# Varying a nanobody against the antitoxin HigA

The starting design was a 116-residue nanobody modelled against a HigA family addiction module antidote protein from Pseudomonadota.

Target: MGRMYNPPHPGETIGEDILPALGLSVTKAAEQLGVTRVALARVIHGKAAISATMARRLEAWLNGPEDGPSAESWLRGQLAYDLRQAEQAPWPRVQPARAARGGASDTRPRAGLQGTTASSGKPSRRERSGRGSKLS

Starting nanobody: EVQLVESGGGLVQAGGSLGLSCSASGLTFRGLTMGWYRQAPGKQREFVARIFGVHLIDYADTVKGRFTISRDNAKNTVYLQMNSLKPEDTAVYYCSSRRLGGERYWGQGTLVTVSS

Modelled complex:
């Protein structure tokens, strides 16, 4: 699998290949997909990403994966496009991850603050279960 | 009349590579799902790879990373590059085409034998 130099937005395939092959207008295709005409038009013109929900609609609409593209292939196409677009900009400024400087040896004891806060009666967070950020 | 003609099958050693091609006539590739299936003796035909458009590609798990499907619209030809071949890849490989909402067509098949 060669890396695509400039992958097109996957929605272009809908307008350039699928609609002509099926003889459908955007309006009729949107009806079949169960979305608004505007929502579909935005995807076709690369103004909106193909969401996981839209990818599942497209798979069902085209009887994928047996006869048409799978939802996964639609999402991979969107991923490739999105990454290529992001790479057109300079790298964002990001610091490499650093572990917290905790329990490492400390050559000087620190007076105060340790365990005297107006804390709840619960043990401090000893379990390092991650409270990760929201998925995006 | 739609016709699909495979070529490129043959005998290859395990670990080797082989390229298959499928020439199509009587159709245009726009609006067609093109793909490869294979059937080993005594087994059911199984999906190998499918391509729609230029970049909507699906592979069977057993071939991911080893096989690559591609197409050349100017030549009405679909290719399957098979690398790191294993004896279990031995099968008759069939090209298939399906127009969206329409019938599926099959080629005659081409035999691939992978010797250990």
């Amino acid at each position: 699998m060669g890396r695509m130099y400039n992958p097109p937005h996957p929605g272009e395939t809908i307008g350039e290949d699928i609609l002509p092959a099926l003889g459908l207008s955007v309006t009729k295709a949107a009806e079949q997909l169960g979305v608004t005409r505007v929502a579909l038009a935005r995807v076709i013109h690369g103004k909106a990403a193909i969401s996981a929900t839209m990818a599942r609609r497209l798979e069902a609409w085209l009887n994928g994966p047996e006869d048409g593209p799978s939802a996964e292939s639609w999402l991979r196409g969107q991923l490739a496009y999105d990454l290529r677009q992001a790479e057109q900009a300079p790298w964002p400024r990001v610091q490499p991850a650093r572990a917290a400087r905790g329990g490492a040896s400390d050559t000087r004891p620190r007076a105060g603050l340790q365990g005297t806060t107006a804390s709840s009666g619960k043990p401090s967070r000893r379990e390092r279960s991650g409270r990760g950020s929201k998925l995006s | 009349e739609v016709q699909l003609v495979e070529s490129g099958g043959g005998l290859v050693q395990a670990g080797g590579s082989l390229g298959l091609s499928c020439s199509a006539s009587g159709l245009t590739f726009r609006g067609l799902t093109m793909g490869w299936y294979r059937q080993a003796p005594g087994k059911q035909r199984e999906f190998v790879a499918r391509i729609f458009g230029v970049h909507l590609i699906d592979y069977a798990d057993t071939v991911k990373g080893r096989f690559t499907i591609s197409r050349d619209n100017a030549k009405n030809t679909v290719y399957l590059q098979m690398n790191s071949l294993k004896p279990e890849d031995t099968a008759v490989y069939y090209c298939s085409s399906r127009r969206l909402g329409g019938e599926r067509y099959w080629g005659q098949g081409t035999l691939v034998t992978v010797s250990s």

Every structure and binding outcome here was computed, not measured. Numbering is sequential along each chain, without antibody conventions.

The nanobody's CDR2 lay across the target's Thr13, Ile18, Pro69 and Trp74, while CDR3 reached Ile18, Leu22 and Leu62. All three CDRs made polar contacts with the target loop from Pro65 to Ser70. Each variant was compared with its parent, the best design up to that point. Mutations always refer to the nanobody.

## Leu56→Ile/Leu100→Asp

Leu56 in CDR2 rested against the target's Thr13, Pro69, Ser73 and Trp74, and Leu100 in CDR3 against Ile18, Leu22 and Leu62. The mutations left the predicted hold far looser, and the parent stayed. No reliable pose emerged. Placing a charge against that hydrophobic patch was a plausible cause.

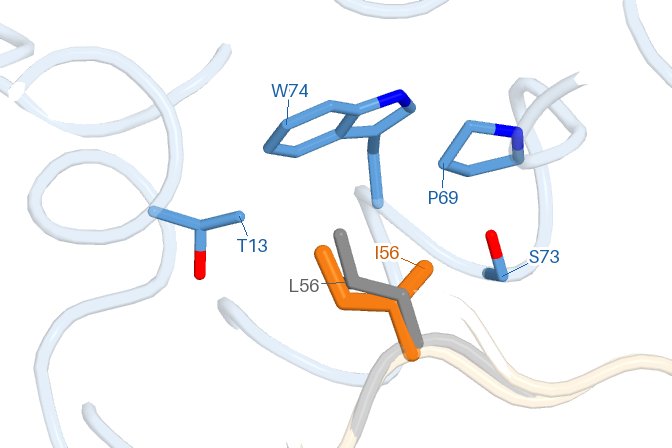
Leu56→Ile, overlaid on the parent's pose near Thr13, Pro69 and Trp74, with the old side chain gray, the new one orange and target residues blue. Here and below, any dashes link polar atoms that lie close in one sampled model; only those that persist from model to model count as bonds in the text.

## Thr33→Val/Asp58→His

Thr33 in CDR1 hydrogen-bonded to the backbone of the target's Asp67, and Asp58 in CDR2 to the backbone and side chain of Ser70. With both replaced, predicted binding weakened greatly, and the pair was dropped. The variant could not be placed confidently, perhaps because both polar anchors had changed.

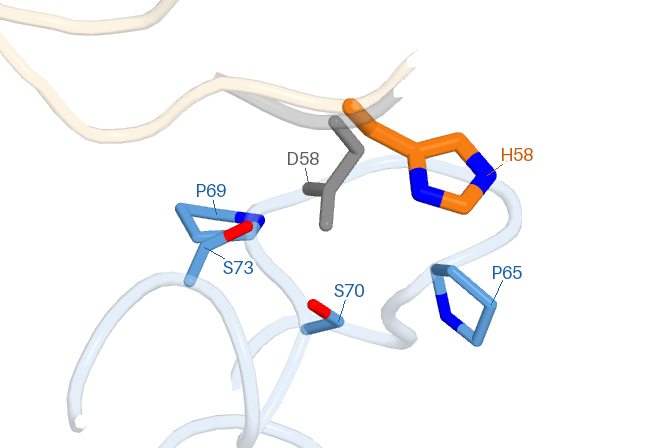
Asp58→His beside the target's Pro69, Ser70 and Ser73.

## Leu56→Met/Arg104→Asn

Leu56 lay by the target's Thr13 and Trp74, while Arg104 in CDR3 bonded to the Glu66 backbone and paired with Asp67. Binding was expected to decrease, so the parent remained. The pose shifted, Met56 lost Thr13, and the short, neutral Asn104 made no lasting contact. Losing the salt bridge probably contributed.

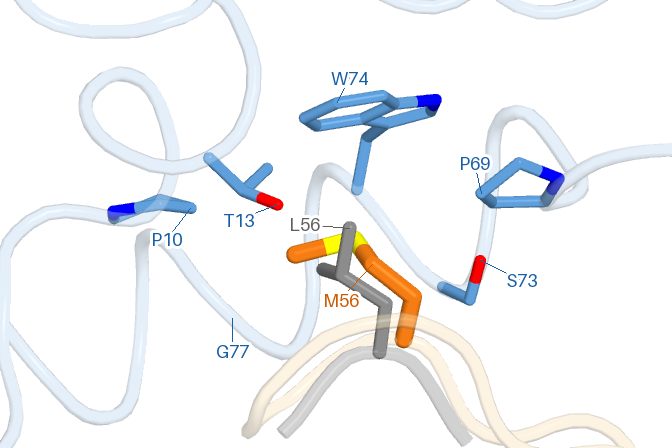
Leu56→Met among the target's Thr13, Pro69, Ser73 and Trp74.

## Arg30→Lys/His55→Met

Arg30 in CDR1 formed a salt bridge with the target's Asp17, and His55 in CDR2 touched Met4 and Pro8. This variant was a predicted improvement and became the parent. In a shifted pose, Lys30 bonded to the Glu16 backbone and Met55 met Pro7, Pro10 and Gly77, although the nanobody's Arg50 no longer leaned on Glu66. Flexible, nonpolar methionine may have suited the prolines, but neither mutation was tested alone.

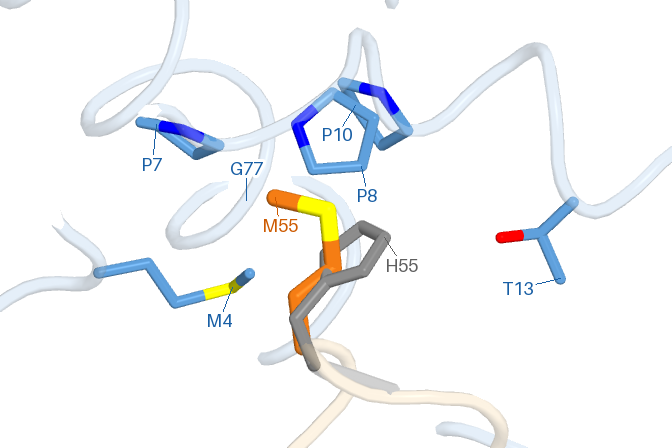
His55→Met near the target's Met4, Pro7, Pro8, Pro10 and Gly77.

## Asp58→Asn/Tyr59→Phe

Asp58 gripped the target's Ser70, whereas its CDR2 neighbour Tyr59 had no stable contact. The modelled hold became much looser, and the parent stood. Asn58 kept the side-chain hydrogen bond but lost the backbone one, suggesting that an amide was a poor substitute for a carboxylate with two accepting oxygens.

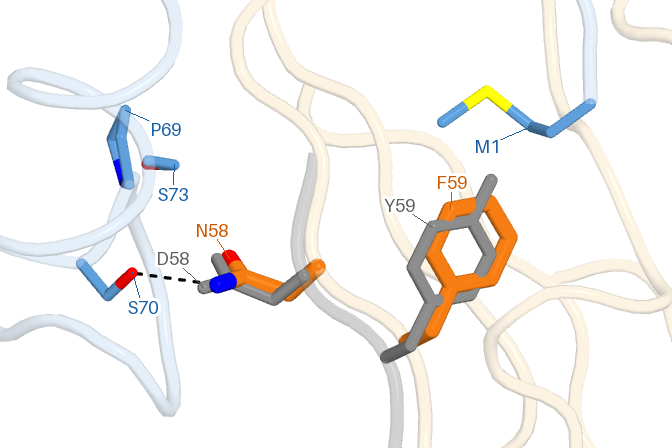
Asp58→Asn/Tyr59→Phe with the target's Pro69, Ser70 and Ser73.

## Phe29→Asp/Asp58→Ser

Phe29 in CDR1 made no lasting target contact, while Asp58 bonded to the target's Ser70. Applying these mutations sharply weakened predicted binding, and they were discarded. Asp29 only grazed Ala21, Ser58 only brushed Ser70 and Ser73, and the nanobody's Lys30 and Thr33 lost their hydrogen bonds. Serine was probably too short, and removing Phe29 may have unsettled CDR1.

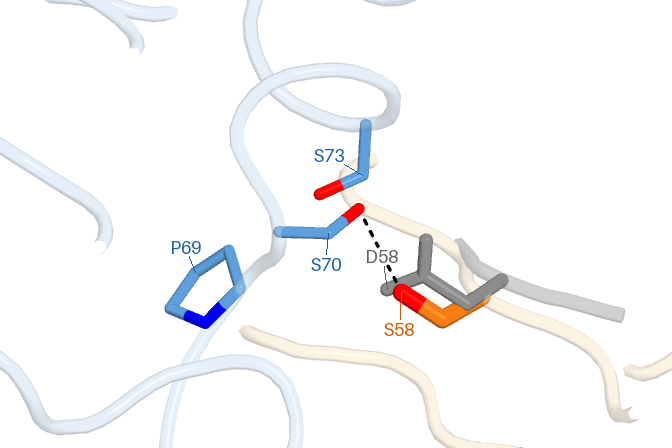
Asp58→Ser beside the target's Pro69, Ser70 and Ser73.

## Arg50→Val/Asp58→Ile

Arg50 in CDR2 bonded to the backbone of the target's Pro65, and Asp58 to Ser70. Binding was expected to fall steeply, leaving the parent in place. No dependable pose was found. Neither new side chain could form hydrogen bonds, a likely handicap against this loop.

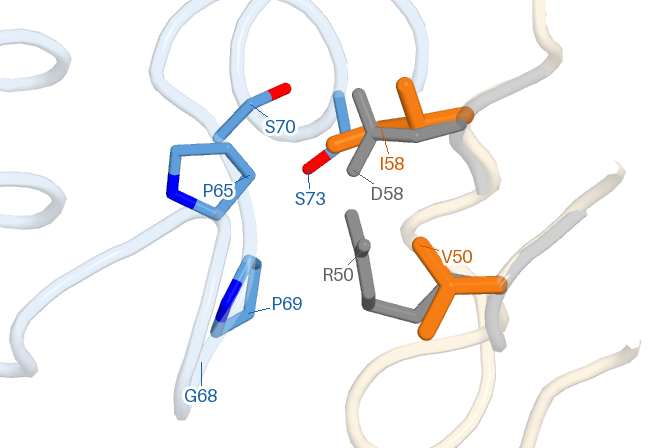
Arg50→Val/Asp58→Ile, overlaid on the parent's pose near the target's Pro65 and Ser70.

## Gly31→Asn/Thr33→Val/Phe52→Leu/Leu56→Thr

In CDR1, Gly31 skimmed the target's Asp17 and Ala21, and Thr33 bonded to Asp67. In CDR2, Phe52 covered Thr13, Asp17, Ile18 and Pro69, and Leu56 met Pro69, Ser73 and Trp74. The combination was a large predicted step backward and was rejected. Asn31 lost contact, Val33 hardly reached Asp67, Leu52 kept only Ile18 and Pro69, Thr56 lost Trp74, and Lys30 released Glu16. The thinner interface could not be blamed on any one mutation.

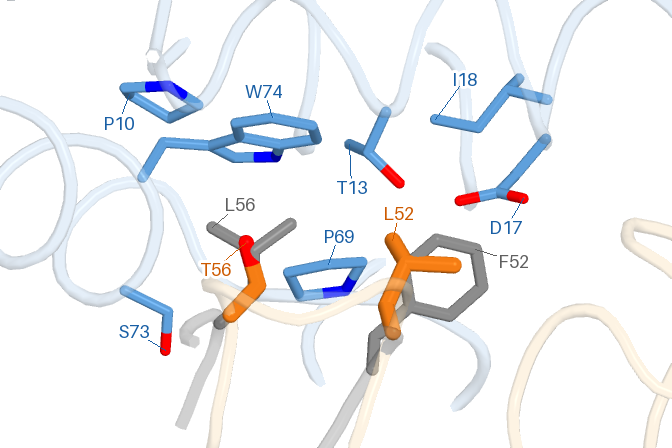
Phe52→Leu/Leu56→Thr among the target's Thr13, Ile18, Pro69 and Trp74.

## Thr33→Pro/Ile57→His

Thr33 bonded to the target's Asp67 backbone, and Ile57 in CDR2 lightly touched Ser73. The predicted hold loosened, so the parent was kept. Pro33 made no stable contact and His57 added none, while the nanobody's Lys30 lost Glu16 and Leu56 lost Ser73. Proline's rigid ring may have distorted CDR1.

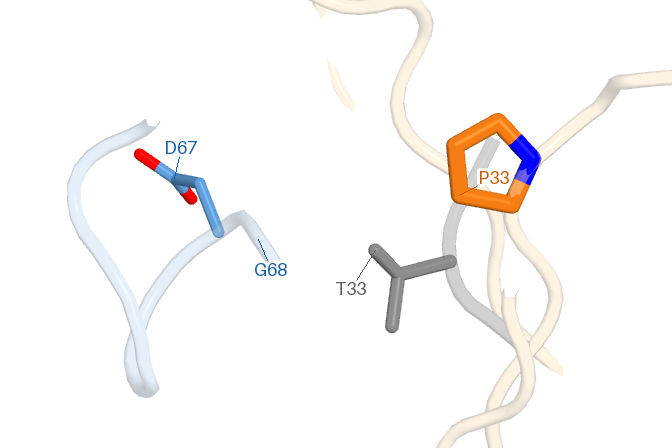
Thr33→Pro next to the target's Asp67 and Gly68.

## Thr33→Val/Arg98→Lys

Both residues engaged the target's Asp67, Thr33 through a hydrogen bond and Arg98 in CDR3 through packing and a salt bridge. With the mutations applied, modelled binding strengthened, and this became the parent. Val33 and Lys98 both nestled against Asp67 without those polar bonds, and the nanobody's Arg50 gained contact with Gly68. A closer fit may have compensated. Valine at 33 was evidently tolerable, despite appearing in earlier losing variants.

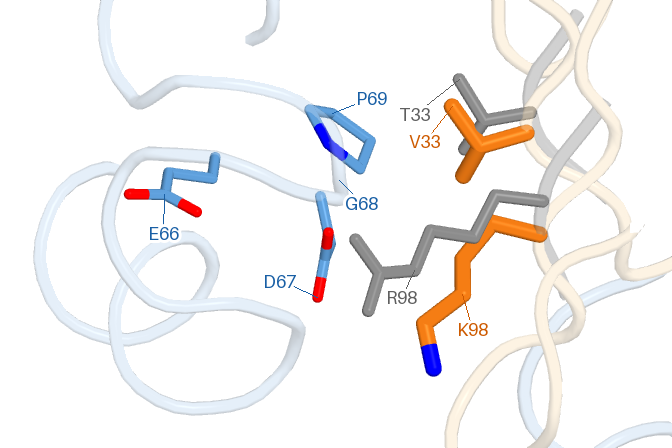
Thr33→Val/Arg98→Lys around the target's Glu66, Asp67 and Gly68.

## Phe52→Leu/Met55→Ala

Phe52 contacted the target's Asp17, Ile18 and Pro69, and Met55 touched Pro7, Pro8 and Gly77. Binding was expected to stay about level, and the parent was retained. Leu52 traded Asp17 for Thr13, and Ala55 lost contact. Nearby, Leu56 exchanged Ser73 for Thr13, and framework Lys64 paired with the target's Glu72. Gains apparently offset losses.

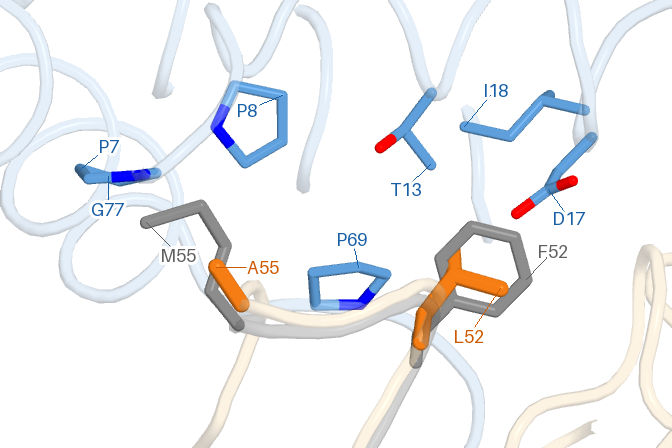
Phe52→Leu/Met55→Ala near the target's Pro8, Thr13, Ile18 and Pro69.

## Arg50→Pro/Asp58→Leu

Arg50 bonded to the backbone of the target's Pro65, Glu66 and Gly68, and Asp58 held Ser70. This was a major predicted setback, and the parent stayed. Pro50 scarcely reached Pro65, Leu58 lay against Pro65 and Glu72, and Lys30 lost its Glu16 bond. Nonpolar contact seemingly could not replace the hydrogen-bond network.

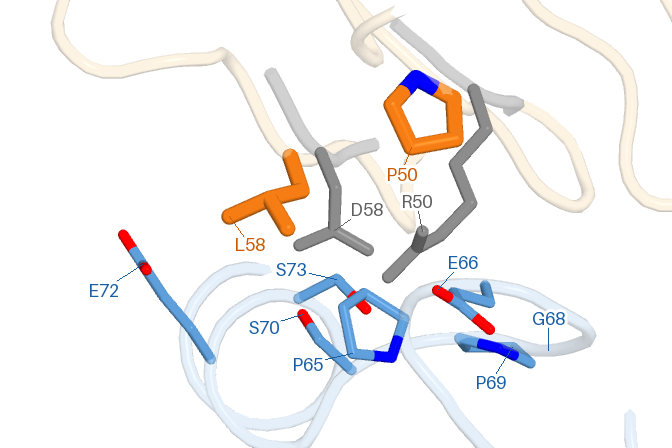
Arg50→Pro/Asp58→Leu along the target's Pro65, Glu66, Gly68, Ser70 and Glu72.

## Phe52→Leu/Gly53→Ser/Met55→Ala/Ile57→Phe

Within CDR2, Phe52 lay on the target's Asp17, Ile18 and Pro69, and Met55 on Pro7, Pro8 and Gly77. Gly53 had no stable contact, and Ile57 grazed Ser73. The mutations tightened the predicted hold, giving a new parent.

Ser53 hydrogen-bonded to Thr13, which Leu52 and Leu56 also met, and Ala55 touched Pro10. Phe57 leaned on Arg76 and bonded to it through its own backbone. Val54 lost Met4, and Leu100 lost Leu62. Since Phe52→Leu/Met55→Ala alone had been neutral, the gain probably required Ser53, Phe57 or both.

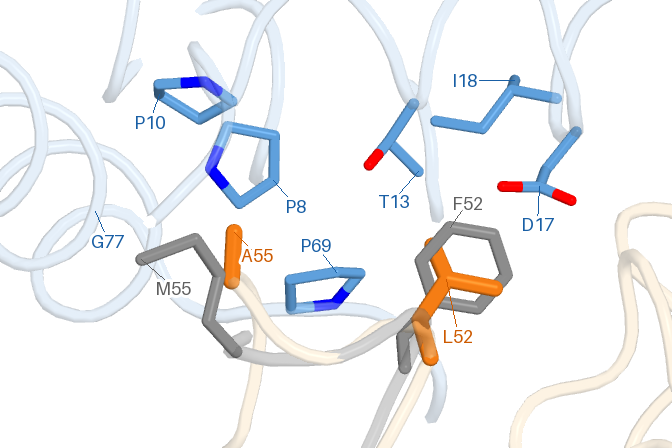
Phe52→Leu/Met55→Ala among the target's Pro10, Thr13, Ile18 and Pro69.

## Lys30→Arg/Phe57→Gly

Lys30 now paired with the target's Asp17, and Phe57 engaged Arg76. Predicted binding persisted roughly unchanged, so the parent remained. Arg30 bridged both Glu16 and Asp17, while Gly57 merely brushed Ser73. Either the Arg76 contact mattered little or the added salt bridge made up for it.

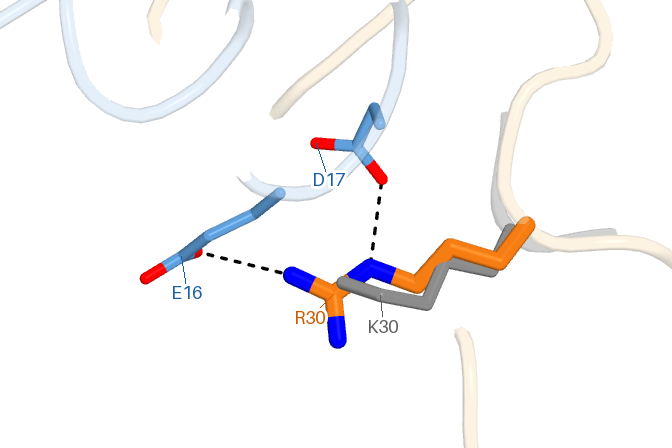
Lys30→Arg facing the target's Glu16 and Asp17.

## Lys30→Arg/Leu56→Val

Lys30 paired with the target's Asp17, and Leu56 touched Thr13, Pro69, Ser73 and Trp74. Binding was expected to increase, and both mutations were kept. Arg30 preserved the salt bridge, and Val56 gave up only Ser73. The nanobody's Leu100 regained Leu62, and Arg50 shifted its packing from Gly68 to Pro65. Compact valine may have let the interface settle, though arginine's share was not separated.

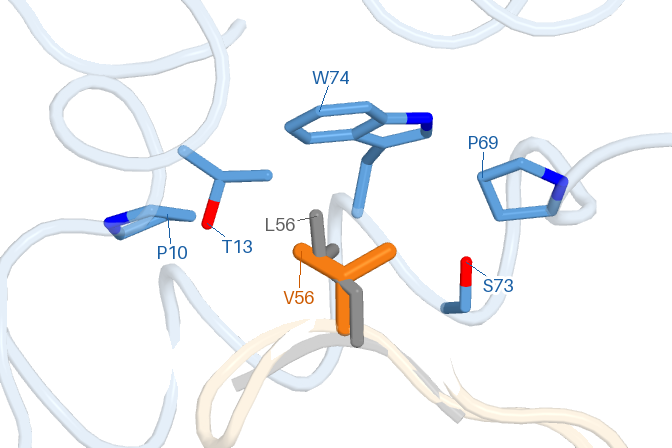
Leu56→Val among the target's Thr13, Pro69 and Trp74.

## The resulting design

That variant was the best overall, with a confidently modelled interface and far better predicted binding than the start. Its net mutations were Thr33→Val/Phe52→Leu/Gly53→Ser/His55→Ala/Leu56→Val/Ile57→Phe/Arg98→Lys.

Final nanobody: EVQLVESGGGLVQAGGSLGLSCSASGLTFRGLVMGWYRQAPGKQREFVARILSVAVFDYADTVKGRFTISRDNAKNTVYLQMNSLKPEDTAVYYCSSKRLGGERYWGQGTLVTVSS

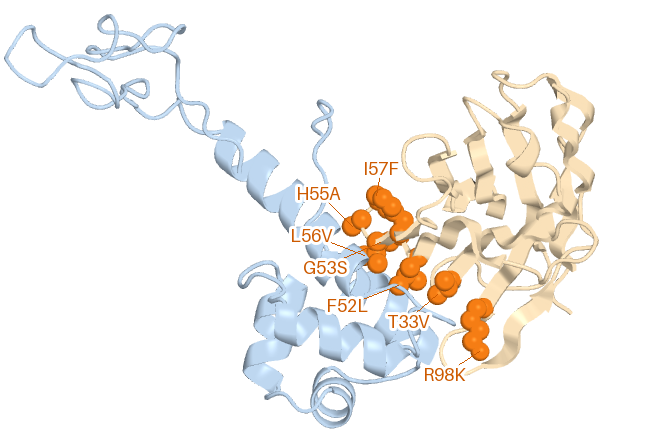
The final complex, with the target pale blue, the nanobody pale orange and side chains differing from the start as orange spheres.

## What this target wants

The predictions favored polar anchors along the target's Pro65–Ser70 loop. The clearest was the nanobody's Asp58 on Ser70: every variant replacing it fared far worse, though each carried another mutation. Arg50 bonded to the loop's backbone, and Lys98 and Arg104 both paired with Asp67 in the final model. Elsewhere, a positive residue at 30 suited the target's Asp17, and Lys64 met Glu72.

They also favored modest hydrophobic side chains against the helices: Leu52 on the target's Thr13 and Ile18, Val56 on Thr13 and Trp74, and Leu100 on Ile18, Leu22 and Leu62. Ser53 added a hydrogen bond to Thr13, while positions 55 and 57 seemed more forgiving.

The models argued against replacing Asp58, removing the arginines at 50 or 104, putting a charge at 100, or introducing proline at 33 or 50, with the caveat that each was tried only in combination.